Antibody edits against a fungal RRM domain

The surface our binder covers is a helix, the loops around it, the edge of a strand and a proline-rich stretch near the N-terminus. It belongs to an RRM domain-containing protein from Basidiomycota, and the binder is an antibody Fv. All structures and outcomes here are model predictions, untested by experiment.

Target sequence: MPDKYQPPNKILFIQNLPENAGKDALEVLFKQYPNLVEVRTIPGRSNTTFVEYVDATSSGVAKDALHNYKFDGKHKIKVTFAKQ

Starting design: VH: DVQLQESGPSLVKPSQTLSLTCSVTGDSITNQKWSWIRKFPGNRLEYMGYVRNEDDTDYNPSLKSRISITRDTSKNQYYLDLNSVTTEDTATYYCANLALYYWGQGTLVTVSA VL: DIVLTQSPATLSVTPGNSVSLSCRASQSISGYIHWYQQKSHESPRLLIKYANTLNSGIPSRFRGRGRGTRFRLSINSVETEDFGMYFCQQKPDDLYTFGGGTKLEIK

Structure prediction before any mutation:
Amino acid sequence: MPDKYQPPNKILFIQNLPENAGKDALEVLFKQYPNLVEVRTIPGRSNTTFVEYVDATSSGVAKDALHNYKFDGKHKIKVTFAKQ
Amino acid sequence: DVQLQESGPSLVKPSQTLSLTCSVTGDSITNQKWSWIRKFPGNRLEYMGYVRNEDDTDYNPSLKSRISITRDTSKNQYYLDLNSVTTEDTATYYCANLALYYWGQGTLVTVSA
Amino acid sequence: DIVLTQSPATLSVTPGNSVSLSCRASQSISGYIHWYQQKSHESPRLLIKYANTLNSGIPSRFRGRGRGTRFRLSINSVETEDFGMYFCQQKPDDLYTFGGGTKLEIK
């Protein structure tokens, strides 16, 4: 299955982030949706991040809302459920 | 509590532009996707499109030539403009935030000479 | 484009009996399907999220199942308040898609 069709998971995988998308900016964006637990940046990989919610229902709300969001006005971010 | 309320004319003449407003209370419309959906007399639902901001808007391909969805964050409202209507555009129009599962009550718009 | 095909178009049932409604996707959508109920003169009501998760406040007689391309909504022991339209819905991209609906009516 393509990764955009992964089973629901409380953890989201975020791709296509612009270089200047810092942890603080990501927290502001994802905190708009209920039950955010953590934004987990990956050292050395500035274009991807994991975002965790309390459960898959909460992460699903954020995924539906933020997939293809233009964080910098140019690049569409990709939001998918993380692989187990 | 977030509430969505549709408003606008209930009767529009063919060839005119159908214009509707969705007023949102209880939360800011900034940075979220706000949609329009319509229900035809035969009970078929059609997703029309969404707006998040001026750079993040998209429409059902069947409507793309004549639809515009816009917003005004200072009024906390978003809008539907559907150009060149025909009697086939007669439907109940809903505003919605489908990610958060919020729906307005719907407003019936009849297109008739 | 992913098409959702619901069947049957109309389902007549005597209250107390159980029914199963079908939604088929033209290509795999994993479990990314939601089910809505819509009664006359009401807004759509969310019943089931992500194929099988019951929405808060929805009676346990409603159950969703399936994955991939084939999904079903079951109603155990139909009550008179359950008559109305049922829609499946999914979002493969930025835009949402609804199925054509199943009308549940009294036999």
């Amino acid at each position: 299955m393509p990764d955009k069709y992964q089973p629901p998971n409380k953890i989201l995988f975020i791709q296509n982030l612009p270089e200047n998308a810092g942890k603080d900016a990501l927290e502001v964006l994802f905190k708009q949706y209920p039950n955010l637990v953590e934004v987990r940046t990956i050292p050395g990989r500035s274009n991807t991040t994991f975002v965790e919610y309390v459960d898959a229902t909460s992460s699903g709300v954020a995924k539906d809302a933020l997939h293809n969001y233009k964080f910098d006005g140019k690049h569409k971010i990709k939001v998918t459920f993380a692989k187990q | 509590d977030v509430q969505l309320q549709e408003s606008g004319p209930s009767l529009v003449k063919p060839s005119q532009t159908l214009s509707l407003t969705c007023s949102v209370t209880g939360d800011s419309i900034t940075n979220q996707k706000w949609s329009w959906i319509r229900k035809f007399p035969g009970n078929r639902l059609e997703y029309m499109g969404y707006v998040r901001n001026e750079d993040d808007t998209d429409y059902n391909p069947s409507l793309k030539s004549r639809i515009s969805i816009t917003r005004d964050t200072s009024k906390n409202q978003y809008y539907l403009d559907l150009n060149s209507v025909t009697t086939e555009d007669t439907a109940t129009y809903y505003c919605a935030n489908l990610a958060l599962y919020y729906w307005g009550q719907g407003t019936l718009v009849t297109v008739s000479a | 484009d992913i098409v959702l095909t619901q069947s049957p178009a109309t389902l007549s049932v005597t209250p107390g009996n159980s029914v199963s409604l079908s939604c088929r996707a033209s290509q795999s959508i994993s479990g990314y399907i939601h089910w809505y109920q819509q009664k006359s003169h009401e807004s759509p009501r969310l019943l089931i999220k992500y194929a099988n998760t019951l929405n808060s406040g929805i009676p346990s007689r409603f159950r969703g199942r399936g994955r991939g391309t084939r999904f079903r909504l079951s109603i155990n022991s139909v009550e008179t308040e359950d008559f109305g339209m049922y829609f499946c819905q999914q979002k493969p991209d930025d835009l949402y898609t609804f199925g054509g609906g199943t009308k549940l009516e009294i036999k």

Binder residues are marked HC for heavy chain or LC for light chain, and unmarked residues belong to the target. Numbering is sequential along each chain. At the start, the LC lies over Y5, Q6, P8 and F81, the HC reaches Y33 and Y69, and both meet the helix bearing T57, V61 and D64. Each candidate is compared with the working design, the best so far.

Could LC K49->I weaken the interaction with the target? Result: Unlikely; it is predicted to strengthen it greatly. This framework lysine rests against T57, which isoleucine only grazes. HC L100 gains packing on Y33, while HC N31 loses its backbone hydrogen bond there. The contacts hardly explain so large a gain, though removing a partly buried, unpaired charge may help. This becomes the working design.

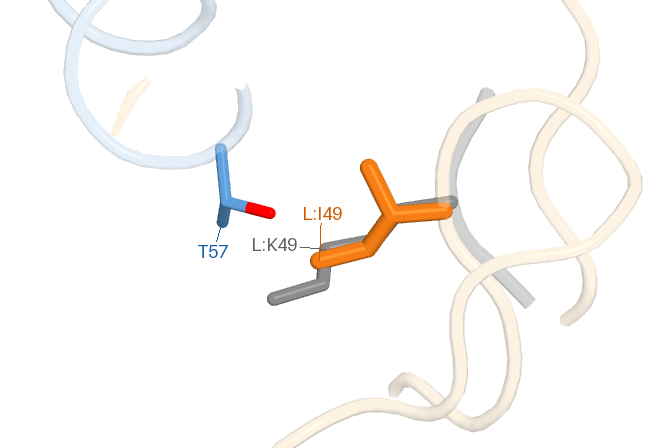
LC K49->I beside target T57, with the old side chain gray, the new one orange and target residues blue. Only one of the repeated predictions is pictured each time, with dashes for its possible hydrogen bonds; a bond that most other predictions lack is treated as absent in the text.

In brief, what is the expected effect of LC D94->E on binding? Result: Essentially none is predicted. Both acids hydrogen-bond to N68 from CDR-L3, and the longer glutamate also packs against it. That extra reach seems to add little, so the edit is set aside.

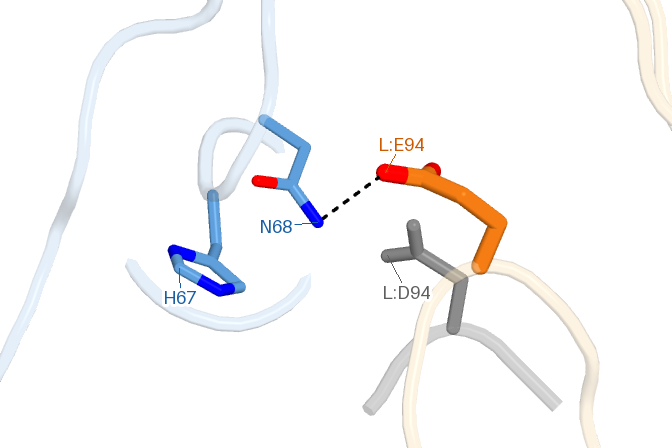
LC D94->E with target H67 and N68.

Would you expect LC Y32->E, LC Y50->N and LC K91->E to destabilise the complex? Result: Yes, severely, according to the model, which finds no reliable pose. In the working design, LC Y32 in CDR-L1 packs on K4, Y5, Q6 and F81 and hydrogen-bonds to the backbone of K4 and Q6. LC Y50 in CDR-L2 covers P8, G60 and F81, and LC K91 in CDR-L3 forms a salt bridge with D64. Losing the rings and facing acid with acid could each hurt. We discard all three.

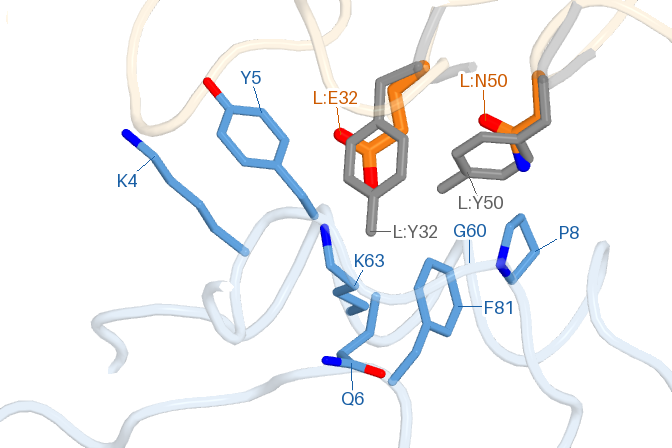
LC Y32->E and LC Y50->N, laid onto the earlier design's pose, with target K4, Y5, Q6, P8, G60, K63 and F81.

Could LC I33->L weaken the interaction? Result: Unlikely; predicted binding stays similar. Neither residue holds a lasting target contact from this CDR-L1 position. Elsewhere, LC D93 gains a salt bridge with K4, while HC Q32 leaves Y33 and LC K91 loses its hydrogen bond to the D64 backbone. These shifts may cancel, and the working design stands.

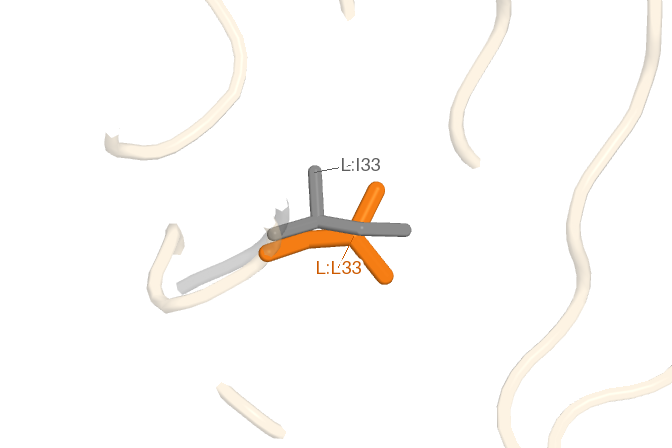
LC I33->L, with no target residue close enough to be drawn.

What should HC L98->I with LC D94->Y do to binding? Result: They are expected to diminish it sharply. Beforehand, HC L98 in CDR-H3 just brushes D64 and LC D94 bonds to N68; afterwards, the model cannot place the binder with confidence. A branched isoleucine might distort its loop, or tyrosine might crowd N68, but we cannot tell which. Neither is kept.

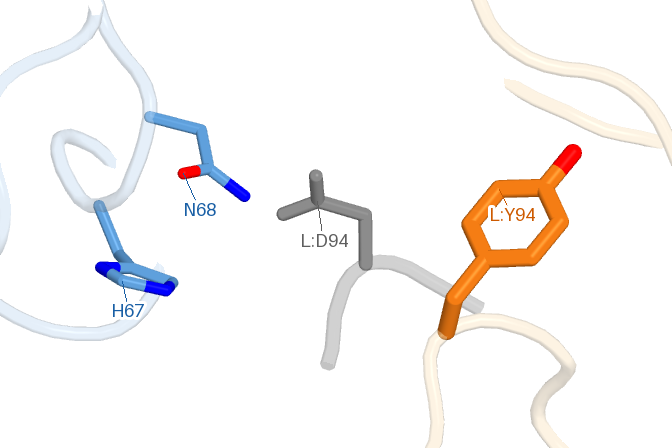
LC D94->Y, laid onto the earlier design's pose, with target H67 and N68.

Would HC A99->H, LC Y32->W and LC Y96->K destabilise the complex? Result: Yes, the predicted loss is large. The CDR-H3 alanine fits against D64 and A65, whereas histidine keeps only A65. Tryptophan still covers the N-terminal stretch but loses K4, and in CDR-L3 lysine replaces a hydrogen bond to D64 with a salt bridge. Despite new contacts with Y5 and K70, HC Q32 leaves Y33 and HC L100 leaves both Y33 and V61. Perhaps the added bulk pushes the HC away. We keep none of these edits.

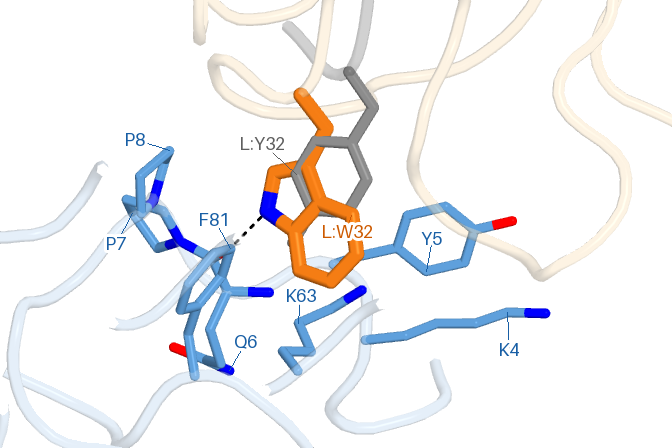
LC Y32->W with target K4, Y5, Q6, P7, P8, K63 and F81.

Could HC N31->I and HC K33->P, both in CDR-H1, weaken the interaction? Result: Yes, they are predicted to weaken it greatly. Isoleucine packs on Q32 and makes a backbone hydrogen bond to Y33, where asparagine was only in passing contact. Proline, however, cannot supply the lysine's hydrogen bond to the D64 backbone. The pose shifts, and HC D55, HC A99 and HC L100 lose contacts. Proline is a plausible culprit, though not tested alone, and the pair is dropped.

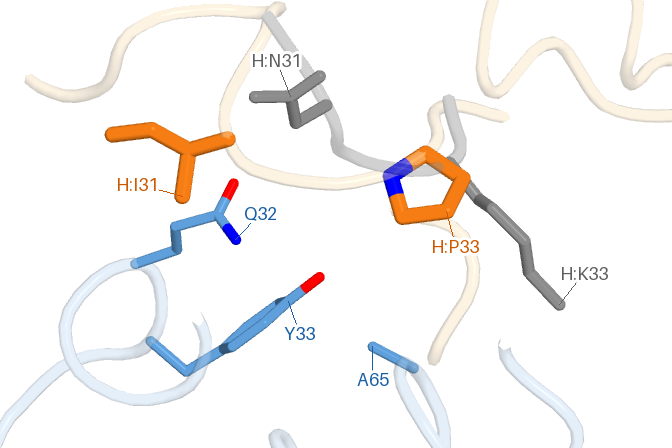
HC N31->I and HC K33->P, with the old binder laid onto the new pose, beside target Q32, Y33 and A65.

What effect do you expect from HC R52->F with LC D94->E? Result: Binding is expected to diminish. In CDR-H2, phenylalanine preserves the arginine's packing on Y69 but cannot hydrogen-bond to the A65 backbone. The glutamate holds N68 and adds a salt bridge with K76. Since LC D94->E alone was neutral, the lost arginine is the likelier cause. We retain the working design.

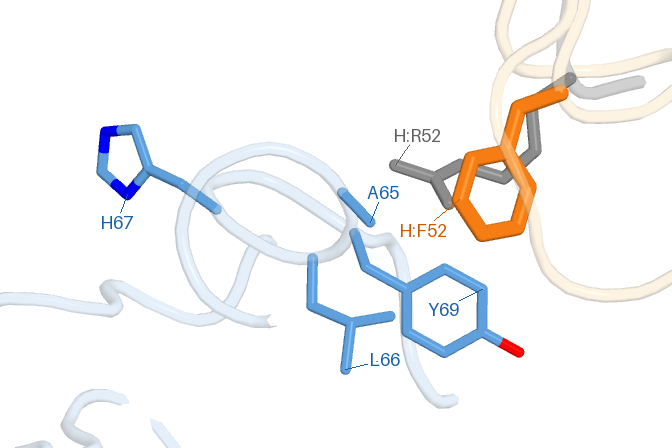
HC R52->F with target A65, L66, H67 and Y69.

Would you expect LC P92->V to destabilise the complex? Result: No, predicted stability stays about the same. Valine packs on Y5, where the CDR-L3 proline had no persistent contact, while LC K91 loses its bond to the D64 backbone. A new contact need not bring a net gain, and we leave this edit out.

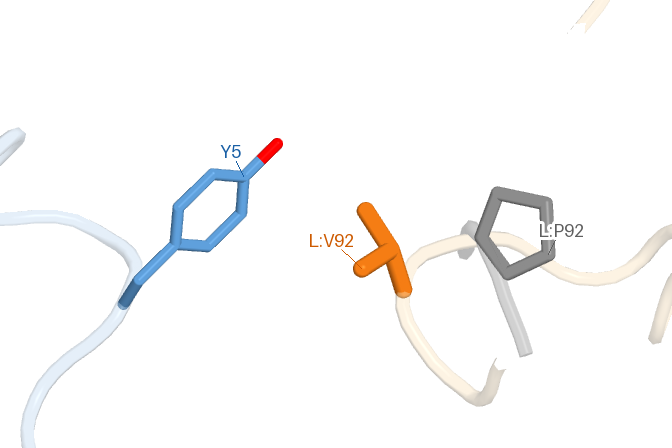
LC P92->V with target Y5.

Could LC S30->T, LC Y32->I and LC Y96->G weaken the interaction? Result: Yes, drastically in the prediction, with no dependable pose left. The CDR-L1 serine lies against Y5, LC Y32 spans the N-terminal stretch and F81, and LC Y96 bonds to D64. Isoleucine and glycine offer neither ring nor hydroxyl, so two parts of the interface may loosen together. The candidate is rejected.

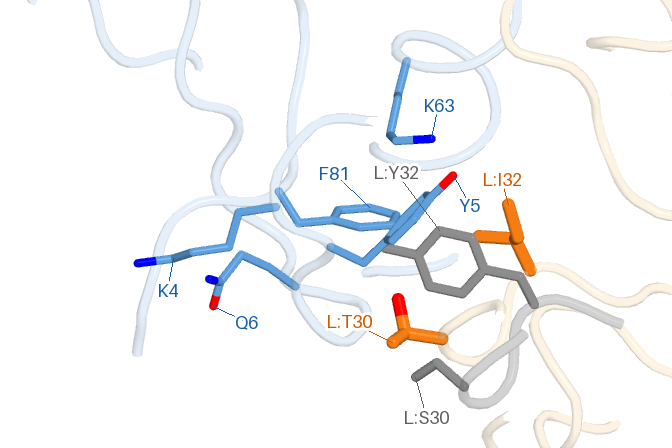
LC Y32->I and LC S30->T with target K4, Y5, Q6, K63 and F81.

How should HC N31->F with LC Y32->E affect binding? Result: Weaker binding is expected. Phenylalanine turns a faint contact into packing on Q32. Glutamate gains a salt bridge with K63, but gives up the tyrosine's packing and backbone bonds and sits near the like-charged D64. A charge pair seems a poor substitute for the ring, although the two edits are not separated. Both are dropped.

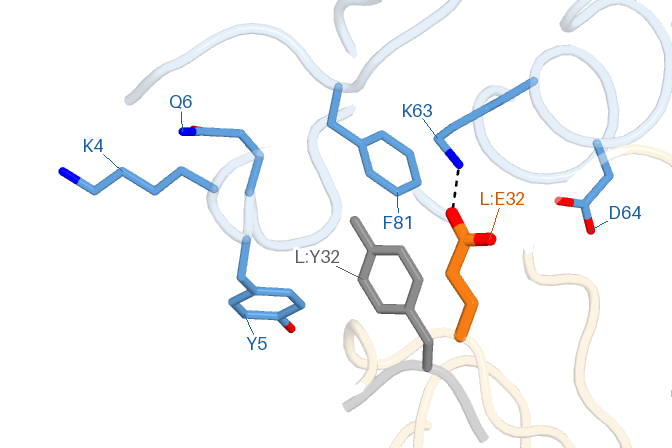
LC Y32->E with target K4, Y5, Q6, K63, D64 and F81.

Would HC L100->G, LC Y32->Q and LC T53->G destabilise the complex? Result: Yes, the model predicts a less stable complex. Glycine gives up the CDR-H3 leucine's packing on Y33 and V61. Glutamine retains only part of the tyrosine's role, bonding to the Q6 backbone and touching F81. LC position 53 in CDR-L2 skims T57 either way. New bonds from HC K33 and HC R52 to the H67 backbone apparently cannot offset the lost packing, so nothing carries forward.

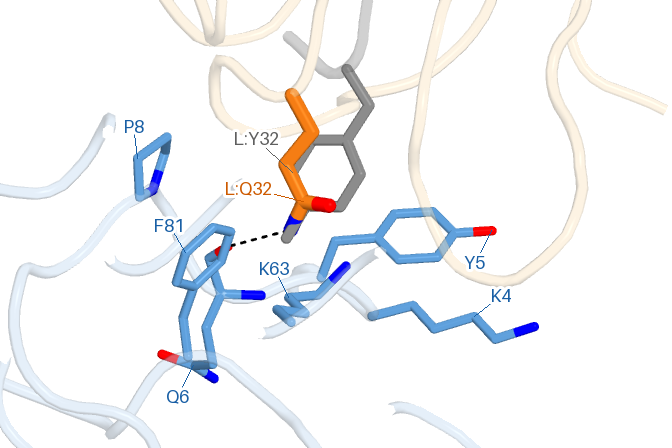
LC Y32->Q with target K4, Y5, Q6, P8, K63 and F81.

Could HC K33->D, HC L100->T and LC I29->F weaken the interaction? Result: Yes, predicted binding falls steeply, and the pose becomes uncertain. Aspartate puts a negative charge where lysine bonded to the backbone of the acidic D64. Threonine may be too short to reach Y33 and V61, and phenylalanine adds bulk to CDR-L1 where isoleucine scarcely met Y5. Any of these might contribute, and none is adopted.

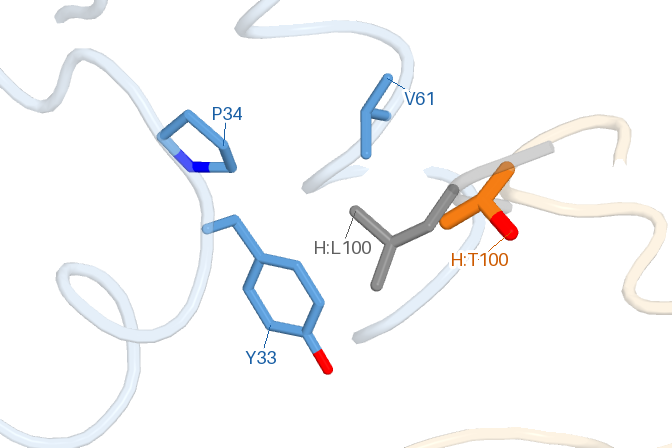
HC L100->T with target Y33, P34 and V61.

What is the expected effect of HC A99->Y, LC Y50->F and LC D94->T? Result: Binding is expected to diminish greatly, and no trustworthy pose emerges. Tyrosine may not fit where alanine nestles against D64 and A65. Phenylalanine keeps the ring that covered P8, G60 and F81 but lacks the hydroxyl, and threonine replaces the acid that bonded to N68. Crowding is a reasonable but unproven explanation. The working design stays.

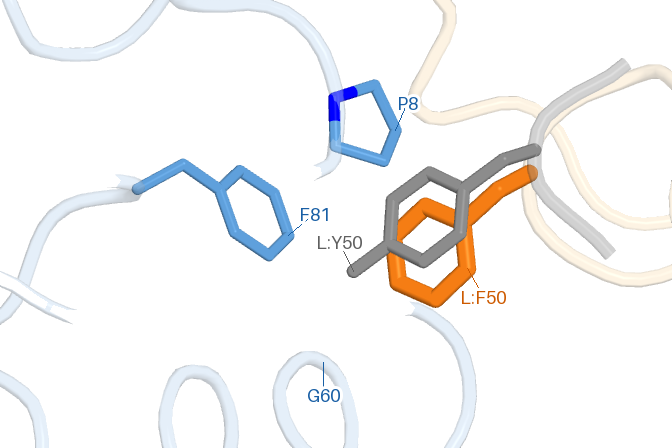
LC Y50->F, laid onto the earlier design's pose, with target P8, G60 and F81.

Would you expect LC S28->N and LC D94->I to destabilise the complex? Result: No, modelled stability is about unchanged. Asparagine in CDR-L1 makes a backbone hydrogen bond to Y5, which serine only brushed, while isoleucine lets go of N68. LC I49 settles on T57, and LC K91 loses its backbone bond to D64. The N68 bond therefore looks dispensable, or at least replaceable. We do not keep the pair.

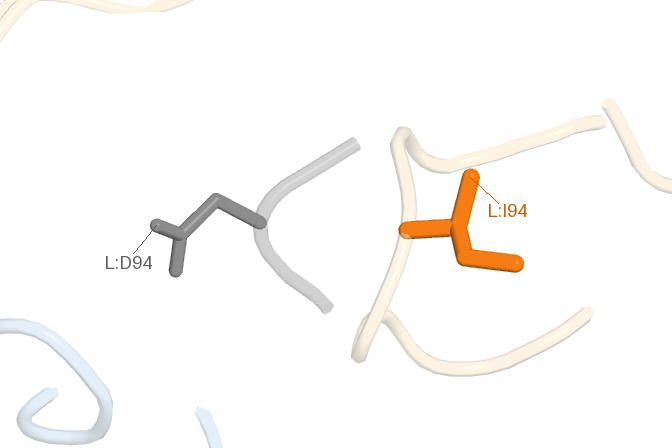
LC D94->I, with the old binder laid onto the new pose and no target residue close enough to be drawn.

Could HC N53->G, HC L100->Q and LC D94->E weaken the interaction? Result: Unlikely; they are predicted to strengthen it. HC position 53 in CDR-H2 has no steady contact before or after. Glutamine preserves the packing on Y33 and V61, suggesting that reach matters more here than a wholly nonpolar side chain. Glutamate again bonds to and packs on N68, and HC N31 gains hydrogen bonds to Y33 and Y69. With LC D94->E neutral alone, the gain probably involves one or both HC edits. All three enter the working design.

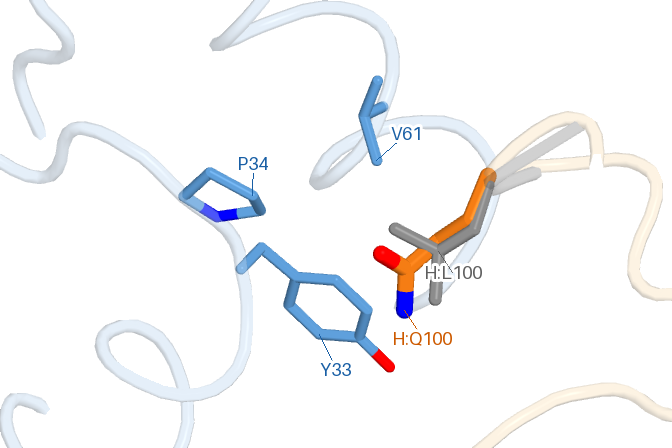
HC L100->Q with target Y33, P34 and V61.

What should HC Q32->G with LC I33->L do to binding? Result: They are expected to enhance it. Glycine in CDR-H1 gives up most of the glutamine's contact with Y33, and the LC leucine, like the isoleucine, stays clear of the target. HC N31 switches from Y33 and Y69 to bond with and pack on Q32, and LC I49 packs on T57. Glycine may let the loop settle differently, since LC I33->L was neutral in an earlier setting. Both join the working design.

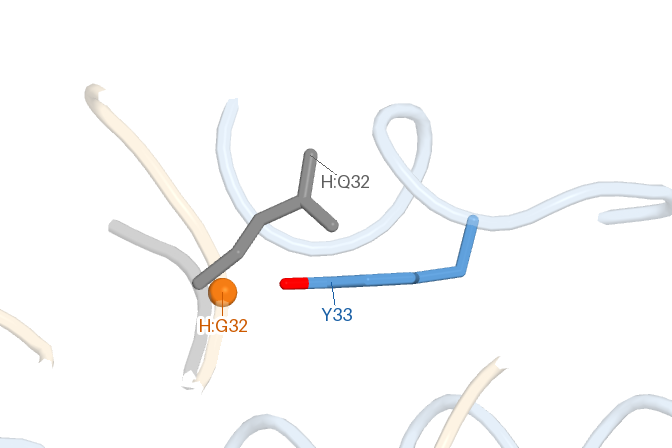
HC Q32->G with target Y33.

Would HC G32->Y, HC L98->T and LC D93->Y destabilise the complex? Result: Yes, the model predicts a large loss. The HC tyrosine adds packing on Y33 and A65, threonine grazes D64 as leucine did, and the CDR-L3 tyrosine touches K4 as aspartate did. However, HC N31 loses Q32 and HC K33 loses its salt bridge with D64. The new ring may displace its CDR-H1 neighbours, though the other edits could share the blame. All three are discarded.

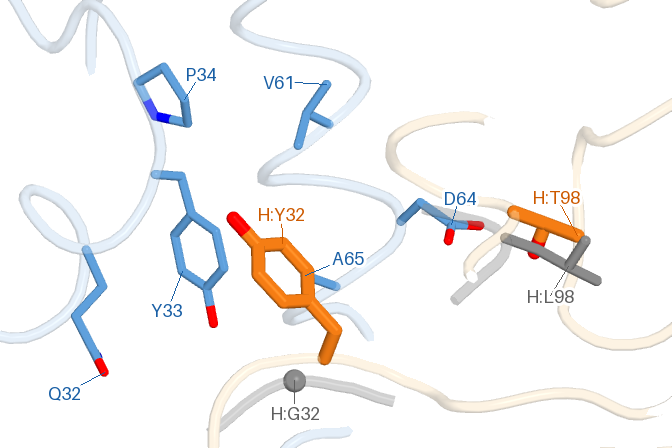
HC G32->Y and HC L98->T with target Q32, Y33, P34, V61, D64 and A65.

The best design overall carries HC Q32->G, HC N53->G, HC L100->Q, LC I33->L, LC K49->I and LC D94->E. It is predicted to bind far better than the starting design, with a confidently modelled interface.

Final design: VH: DVQLQESGPSLVKPSQTLSLTCSVTGDSITNGKWSWIRKFPGNRLEYMGYVRGEDDTDYNPSLKSRISITRDTSKNQYYLDLNSVTTEDTATYYCANLAQYYWGQGTLVTVSA VL: DIVLTQSPATLSVTPGNSVSLSCRASQSISGYLHWYQQKSHESPRLLIIYANTLNSGIPSRFRGRGRGTRFRLSINSVETEDFGMYFCQQKPDELYTFGGGTKLEIK

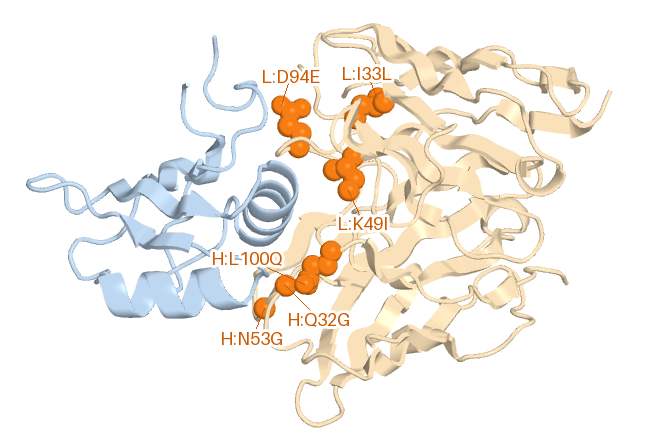
The whole final complex, with the target pale blue, the binder pale orange and side chains that differ from the start as orange spheres.

So what does this target want from a binder? The predictions favor tyrosines at LC 32 and LC 50, covering the N-terminal stretch, G60 and F81, with LC S30 against Y5. Every candidate replacing either tyrosine fared worse, though always alongside other edits. Around D64, they favor positive charges and hydrogen-bond donors: HC K33, LC K91 and LC Y96. HC R52 suits the backbone of A65, H67 and N68 while packing on Y69. Beside T57, isoleucine in place of lysine at LC 49 gives the clearest gain from a single edit.

The predictions also favor small residues at HC 32 and HC 99, a polar HC N31 reaching Q32, and enough length at HC 100 to meet Y33, as glutamine or leucine provides. LC 92 and LC 94 allow some variation. They argue against acids near D64, bulky rings crowded against A65, and trading the LC tyrosines' broad packing for a charge pair.